# Nanobody variants against a fructose-subfamily PTS IIA component

The target, a PTS system fructose-subfamily IIA component from Bacillota: MNIQEYISKDCVTFQLQADKKEAALKEMAELLYQAGKVKNLSLYLKAVEERELEYTTGIGGGIAIPHGKSATVPHACIAFGKSETGIAWNSLDEKPVYCVFMLAIPEHEDETHLDMLSTLARKLMHQEVQEALLQANDIDTFYQAIE

The starting nanobody: EVQLLESGGGEVQPGGSLRLSCAASGFIFYLYVMSWYRQAPGKQREWVSTILPLGSTDYAESVKGRFTISRDNAKNTLYLQMSSLRAEDTAVYYCAALAFLLLRGDRPPESDYEYWGQGTLVTVKP

Computed backbone of the complex, before any changes:
């Protein structure tokens, strides 16, 4: 699986404005909605919020992977948002999140969901990837960081 | 290669204590929900206890107050401290692992667990 194929340039921001987790989830879902990747913002956001209530999606190294399955998602996709100031996410390493990868999955694609989460988590746990993401401030360096 | 290796089983008198260990390798341990299951002869495997990456725990009613699950993320090791053991605790004990990002609900079903150990036998004498 090539993660870059799931991340449109329209779904990437290096200026995530939110300073709290709940606002960040909304801002990221809005990014997907405005790019046409999610057809109903409130239904999709509800699915993401419900998942986040089960357990944190902050994996450590400044990274969170909030995610949700929804019938309002026609195709699997990923949004990326970078925070300059950090967001409290109750991450597994108890440190702020700076890089948010939001996964949107169609409701009936359970195998795709597992494969995307596993692939992304494994890639993002490498320290060199985490460091490259922290330094990435444009789309070209971002795609290079996750290559 | 992922490996979960249980140890610490053996024979014990009723009321006795044992400490089980599960050594994990081949995956990033602190990203995993860890559980103990057990299977008595002729019975279905049953859930014993779960510990989440940040240390929150839950137990089956039959072991609550007698067993303590713990983890050492620096050593990639899961533990089960068993005390006040009874004949009905006789079973093969297994450790199991599930990536926390795949968690669905408070108590994931047995079929969600990705990795399993080979088991260690605990025998509580009648």
């Amino acid at each position: 699986m090539n993660i870059q194929e799931y991340i449109s340039k329209d779904c990437v921001t290096f200026q995530l404005q939110a300073d709290k987790k709940e606002a960040a989830l909304k801002e990221m879902a809005e990014l997907l909605y405005q790019a046409g990747k999610v057809k109903n913002l409130s239904l999709y956001l509800k699915a993401v919020e419900e998942r986040e209530l089960e357990y944190t999606t902050g994996i450590g190294g400044g990274i969170a992977i909030p995610h949700g399955k929804s019938a309002t998602v026609p195709h699997a996709c990923i949004a990326f948002g970078k925070s300059e100031t950090g967001i409290a996410w109750n991450s597994l390493d108890e440190k702020p999140v700076y890089c948010v990868f939001m996964l949107a999955i169609p409701e009936h694609e359970d195998e795709t969901h597992l494969d995307m989460l596993s692939t992304l988590a494994r890639k993002l746990m490498h320290q060199e990837v985490q460091e490259a993401l922290l330094q990435a401030n444009d789309i070209d360096t971002f795609y290079q960081a996750i290559e | 290669e992922v490996q979960l290796l249980e140890s610490g089983g053996g024979e014990v008198q009723p009321g006795g204590s044992l400490r089980l260990s599960c050594a994990a390798s081949g995956f990033i341990f602190y990203l995993y929900v860890m559980s103990w299951y057990r299977q008595a002869p002729g019975k279905q495997r049953e859930w014993v206890s779960t510990i989440l990456p940040l240390g929150s725990t839950d137990y089956a009613e039959s072991v609550k107050g007698r067993f303590t699950i713990s983890r050492d993320n620096a050593k990639n090791t899961l533990y089960l401290q068993m005390s006040s053991l009874r004949a009905e605790d006789t079973a093969v004990y297994y450790c199991a692992a599930l990536a926390f990002l795949l968690l669905r609900g408070d108590r994931p079903p047995e079929s969600d667990y990705e990795y399993w150990g080979q088991g260690t036998l605990v025998t509580v004498k009648p």

The site comprises target loop residues Y55 to I59, I65 and N90 to L92, strand residue H67, and helical residues R51, E54, L114, L117, S118, A121 and M125. Numbering runs sequentially along each chain, and residues belong to the nanobody unless marked as the target's.

All structures and binding outcomes here are computed predictions, untested by experiment. Each variant is built on and compared with the current lead, initially the starting nanobody.

## 1. P53→I

What does P53→I do in CDR2?

It makes the nanobody less likely to bind, by the model, and is dropped. Proline rests against target Y55 and L92. The variant cannot be placed reliably, so its contacts offer no explanation.

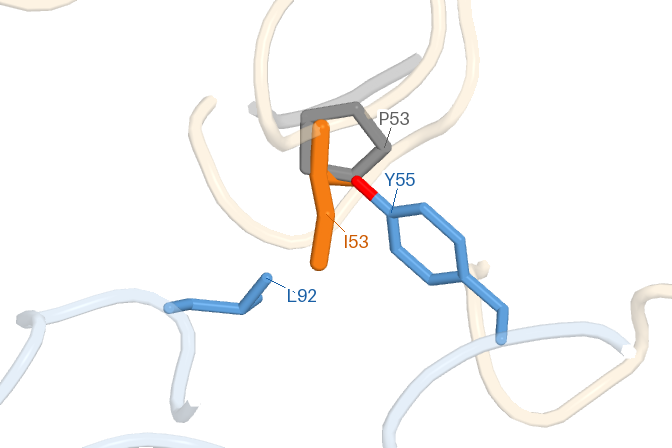
P53→I overlaid on the earlier pose, with the old side chain gray, the new one orange, and target Y55 and L92 blue. Throughout, dashed lines are the polar contacts of just the one model drawn; the text counts only contacts that most of the models share.

## 2. L52→K and A99→L

How does L52→K in CDR2 fare alongside A99→L in CDR3?

The model finds this variant far more likely to bind, and it becomes the current lead. Lysine, like leucine, lies against target Y55. Where alanine had no stable contact, L99 grazes target L117, S118 and A121. Added nonpolar coverage may help, but neither change can be credited alone.

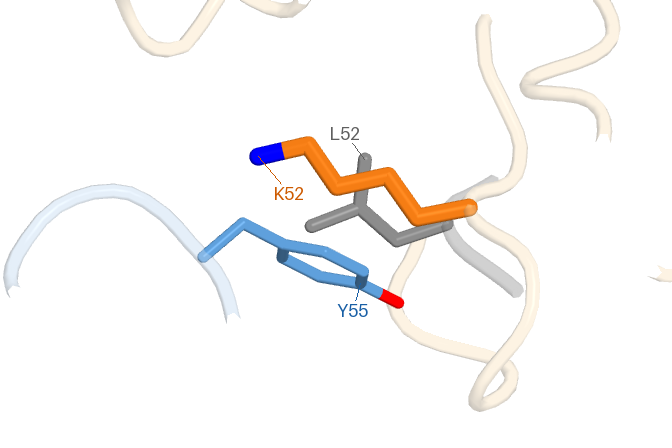
L52→K beside target Y55.

## 3. L101→V

What follows from shortening a CDR3 side chain with L101→V?

Predicted binding becomes less likely, so leucine stays. In the current lead it contacts target T57, I59, I65 and H67, while its backbone hydrogen-bonds to target R51 and H67. Valine meets only target I65 and L117 and lacks both bonds, suggesting that leucine's reach helps seat the loop.

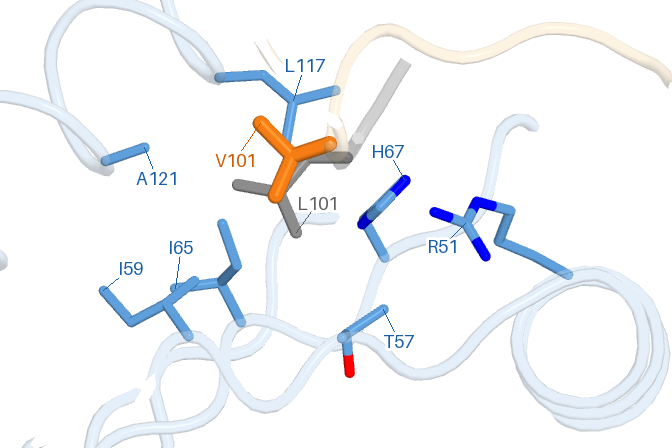
L101→V among target R51, T57, I59, I65, H67 and L117.

## 4. Y30→V and K52→I

What happens when Y30→V in CDR1 accompanies K52→I?

The variant is less likely to bind, by the model, and is set aside. Tyrosine hydrogen-bonds to the backbone of target I59 and touches target L92 and M125; valine only brushes that L92. Isoleucine still meets target Y55 but removes a charge. Either change could be responsible.

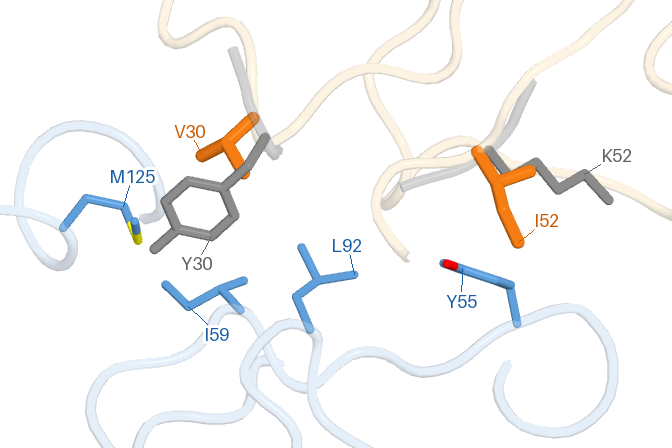
Y30→V and K52→I with target Y55, I59, L92 and M125.

## 5. Y30→F and L54→W

How do two aromatic replacements, Y30→F and L54→W, compare with the current lead?

They lower the modelled likelihood of binding, and neither is kept. Lacking a hydroxyl, F30 loses the bond to target I59, and also leaves target M125. In CDR2, W54 gives up target L92 and a backbone hydrogen bond to target Y55. K52, P53 and F100 all lose contact with that tyrosine, perhaps displaced by the bulky tryptophan.

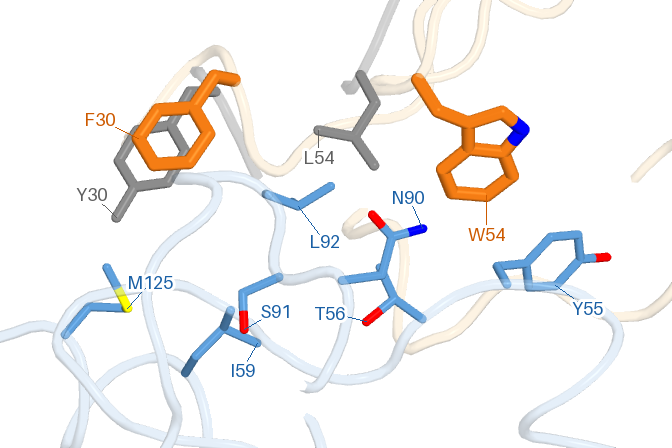
L54→W and Y30→F with target Y55, I59, L92 and M125.

## 6. P53→V and L54→G

What comes of changing two neighbours, P53→V and L54→G?

Binding is far less likely in the model, so the current lead stands. Valine preserves proline's contacts, but glycine loses target L92 and the bond to target Y55, which K52 also leaves. Removing both a rigid proline and a leucine side chain plausibly loosens CDR2.

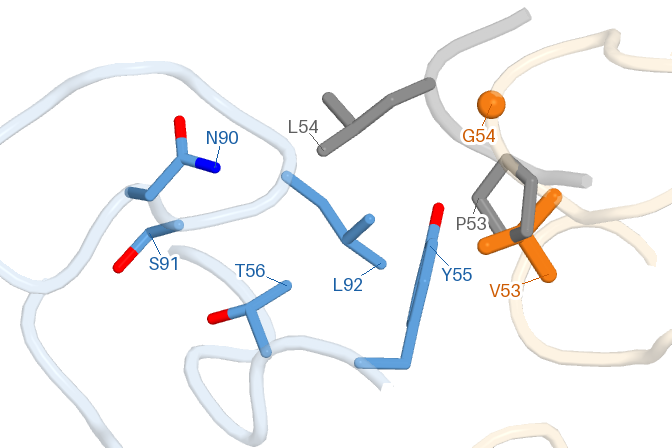
L54→G and P53→V near target Y55 and L92.

## 7. L102→R

How does adding a charge to CDR3 with L102→R turn out?

This variant is more likely to bind, by the model, and takes over as the current lead. Arginine keeps leucine's contact with target L114 but not target L117, and Y30 loses its bond to target I59. These losses do not explain the gain; possibly a partly exposed position suits a long chain with a polar tip.

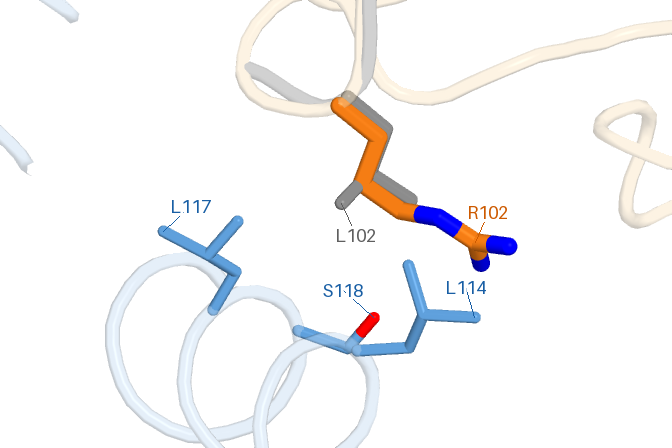
L102→R beside target L114, L117 and S118.

## 8. L54→V and R102→K

Where do the conservative changes L54→V and R102→K leave the design?

It is predicted to be about as likely to bind, and the current lead remains. Lysine adds contact with target L117 and hydrogen bonds to target S118 and the backbone of target L114. Valine keeps the backbone bond to target Y55 but stops packing against it, and L31 loses target I59. Gains and losses may cancel.

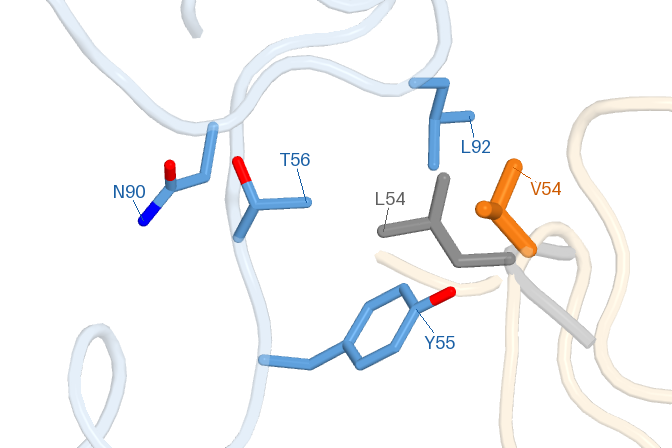
L54→V with target Y55, T56, N90 and L92.

## 9. Y30→G and D106→Y

What is the effect of Y30→G together with D106→Y?

The pair raises the predicted likelihood of binding, and both changes carry forward. Glycine only skims target L92, where tyrosine packed. In CDR3, D106 sat near the similarly negative target E54, whereas Y106 is neutral and hydrogen-bonds to it through its own backbone. Relief of repulsion is a reasonable inference, though neither change is tested alone.

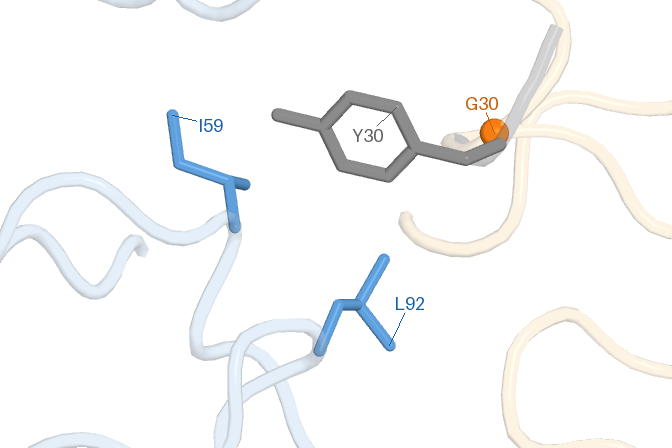
Y30→G near target I59 and L92.

## 10. L54→S and F100→I

How does the interface respond to L54→S with F100→I?

By the model, the variant is far less likely to bind, and it is discarded. Both positions keep their backbone bonds, but serine loses packing against target Y55 and L92, and isoleucine loses target T56, T57 and I59. P53 also leaves target L92. A new backbone bond from G105 to target E54 apparently cannot offset the thinner packing.

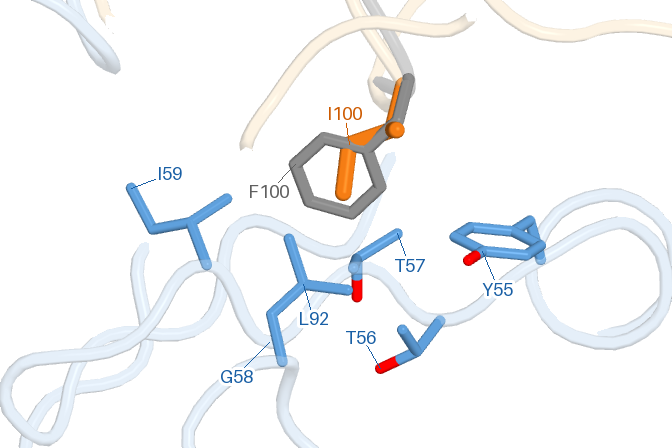
F100→I against target Y55 to I59 and L92.

## 11. F100→I and R102→S

What if F100→I is paired with R102→S instead?

The model rates binding less likely than for the current lead, which stays. Isoleucine again misses target T56, T57 and I59, serine makes only glancing contact with target L114 and L117, and L54 stops packing against target Y55. Both smaller side chains may contribute.

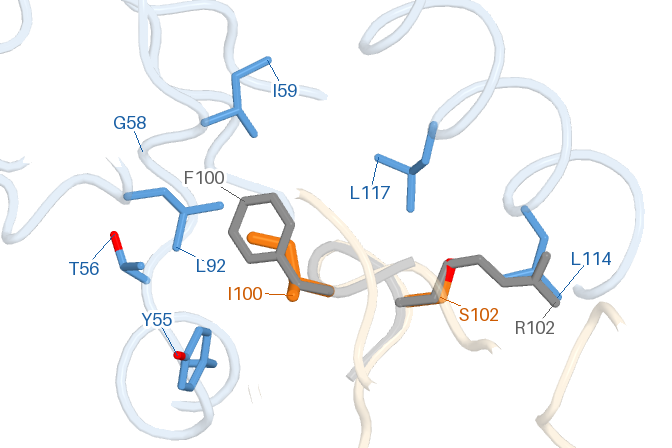
F100→I and R102→S with target Y55, I59, L92, L114 and L117.

## 12. L54→V

What does L54→V do by itself?

Alone, it leaves the nanobody less likely to bind in the model, so leucine is retained. The backbone bond and the contact with target L92 survive, but packing against target Y55 does not. This suggests that leucine's length matters, and that K102 may have compensated in variant 8.

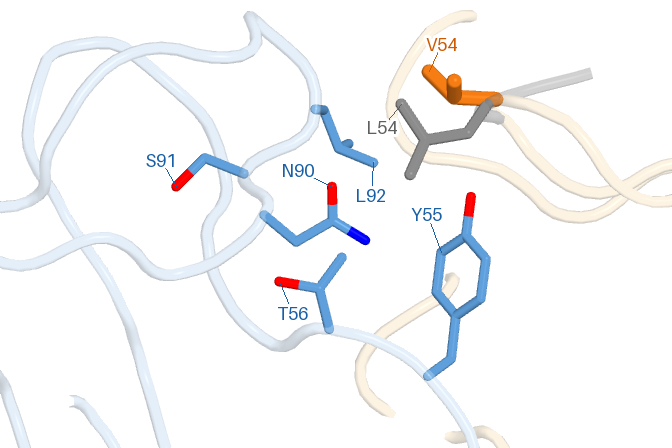
L54→V near target Y55, T56 and N90 to L92.

## 13. F100→L

How does F100→L compare with the current lead?

It is less likely to bind, according to the model, and is not adopted. Leucine keeps target Y55, L92 and the backbone bond to target R51, but loses target T56, T57 and I59. Packing of L54 against target Y55 also goes. The broad phenyl ring seems to span this loop as neither branched side chain can.

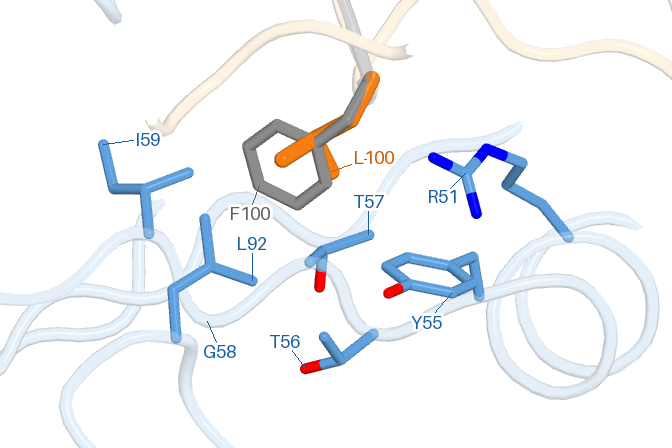
F100→L with target R51, Y55 to I59 and L92.

## 14. L103→D

What results from placing an acid in CDR3 with L103→D?

The computed likelihood of binding falls sharply, and leucine stays. Aspartate preserves the backbone bond to target R51 but loses packing against target Y55, while R104 now sits near the likewise positive target K69. Lost nonpolar contact and added repulsion probably both count.

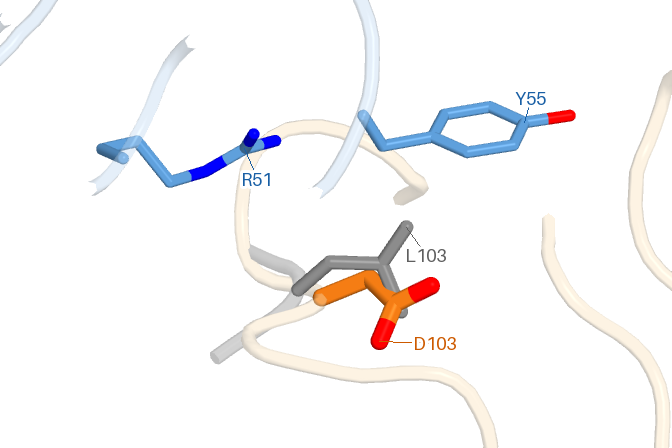
L103→D beside target R51 and Y55.

## 15. K52→I and R102→V

What happens when K52→I and R102→V replace two positive charges?

The model makes this variant far less likely to bind, and neither change is kept. The two positions still touch target Y55 and L114 respectively, G105 gains a backbone bond to target E54, and nanobody E114 meets target L114. These contacts do not account for the drop, which may reflect lost charge or reach.

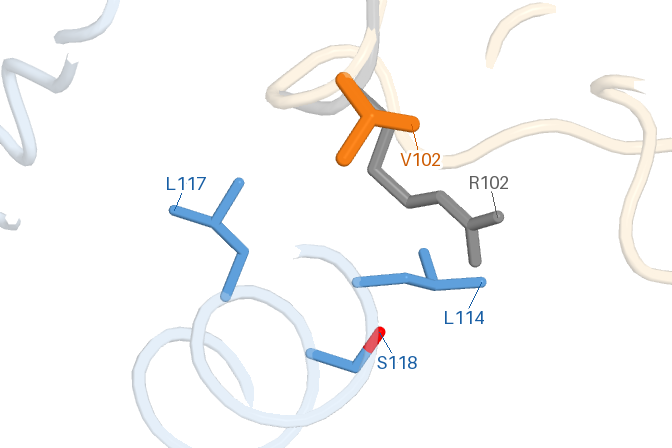
R102→V beside target L114, L117 and S118.

## The overall lead and what the target wants

Variant 9 ranks highest. It carries Y30→G, L52→K, A99→L, L102→R and D106→Y, has a confidently predicted interface, and is far more likely to bind than the start, by the model.

Its sequence: EVQLLESGGGEVQPGGSLRLSCAASGFIFGLYVMSWYRQAPGKQREWVSTIKPLGSTDYAESVKGRFTISRDNAKNTLYLQMSSLRAEDTAVYYCAALLFLRLRGYRPPESDYEYWGQGTLVTVKP

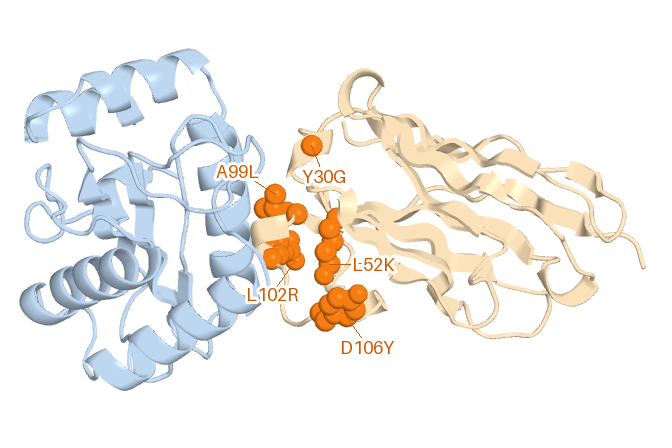
The final complex, with the target pale blue, the nanobody pale orange, and side chains that differ from the start as orange spheres.

The predictions favor nonpolar packing around target Y55, I59 and L92: a phenyl ring at 100, proline at 53, and leucines at 54, 101 and 103. Backbone hydrogen bonds to target R51, E54, Y55 and H67 accompany this core, while I28 and L31 cover target M125.

Around it, they favor a long, positive side chain at 102. Lysine at 52, leucine at 99 and a neutral residue at 106 are supported only by paired changes, and position 30 can do without its ring when Y106 is present.

They disfavor shrinking the core side chains or putting an acid at 103 and, on the evidence of paired changes, tryptophan at 54 or branched nonpolar residues at both 52 and 102.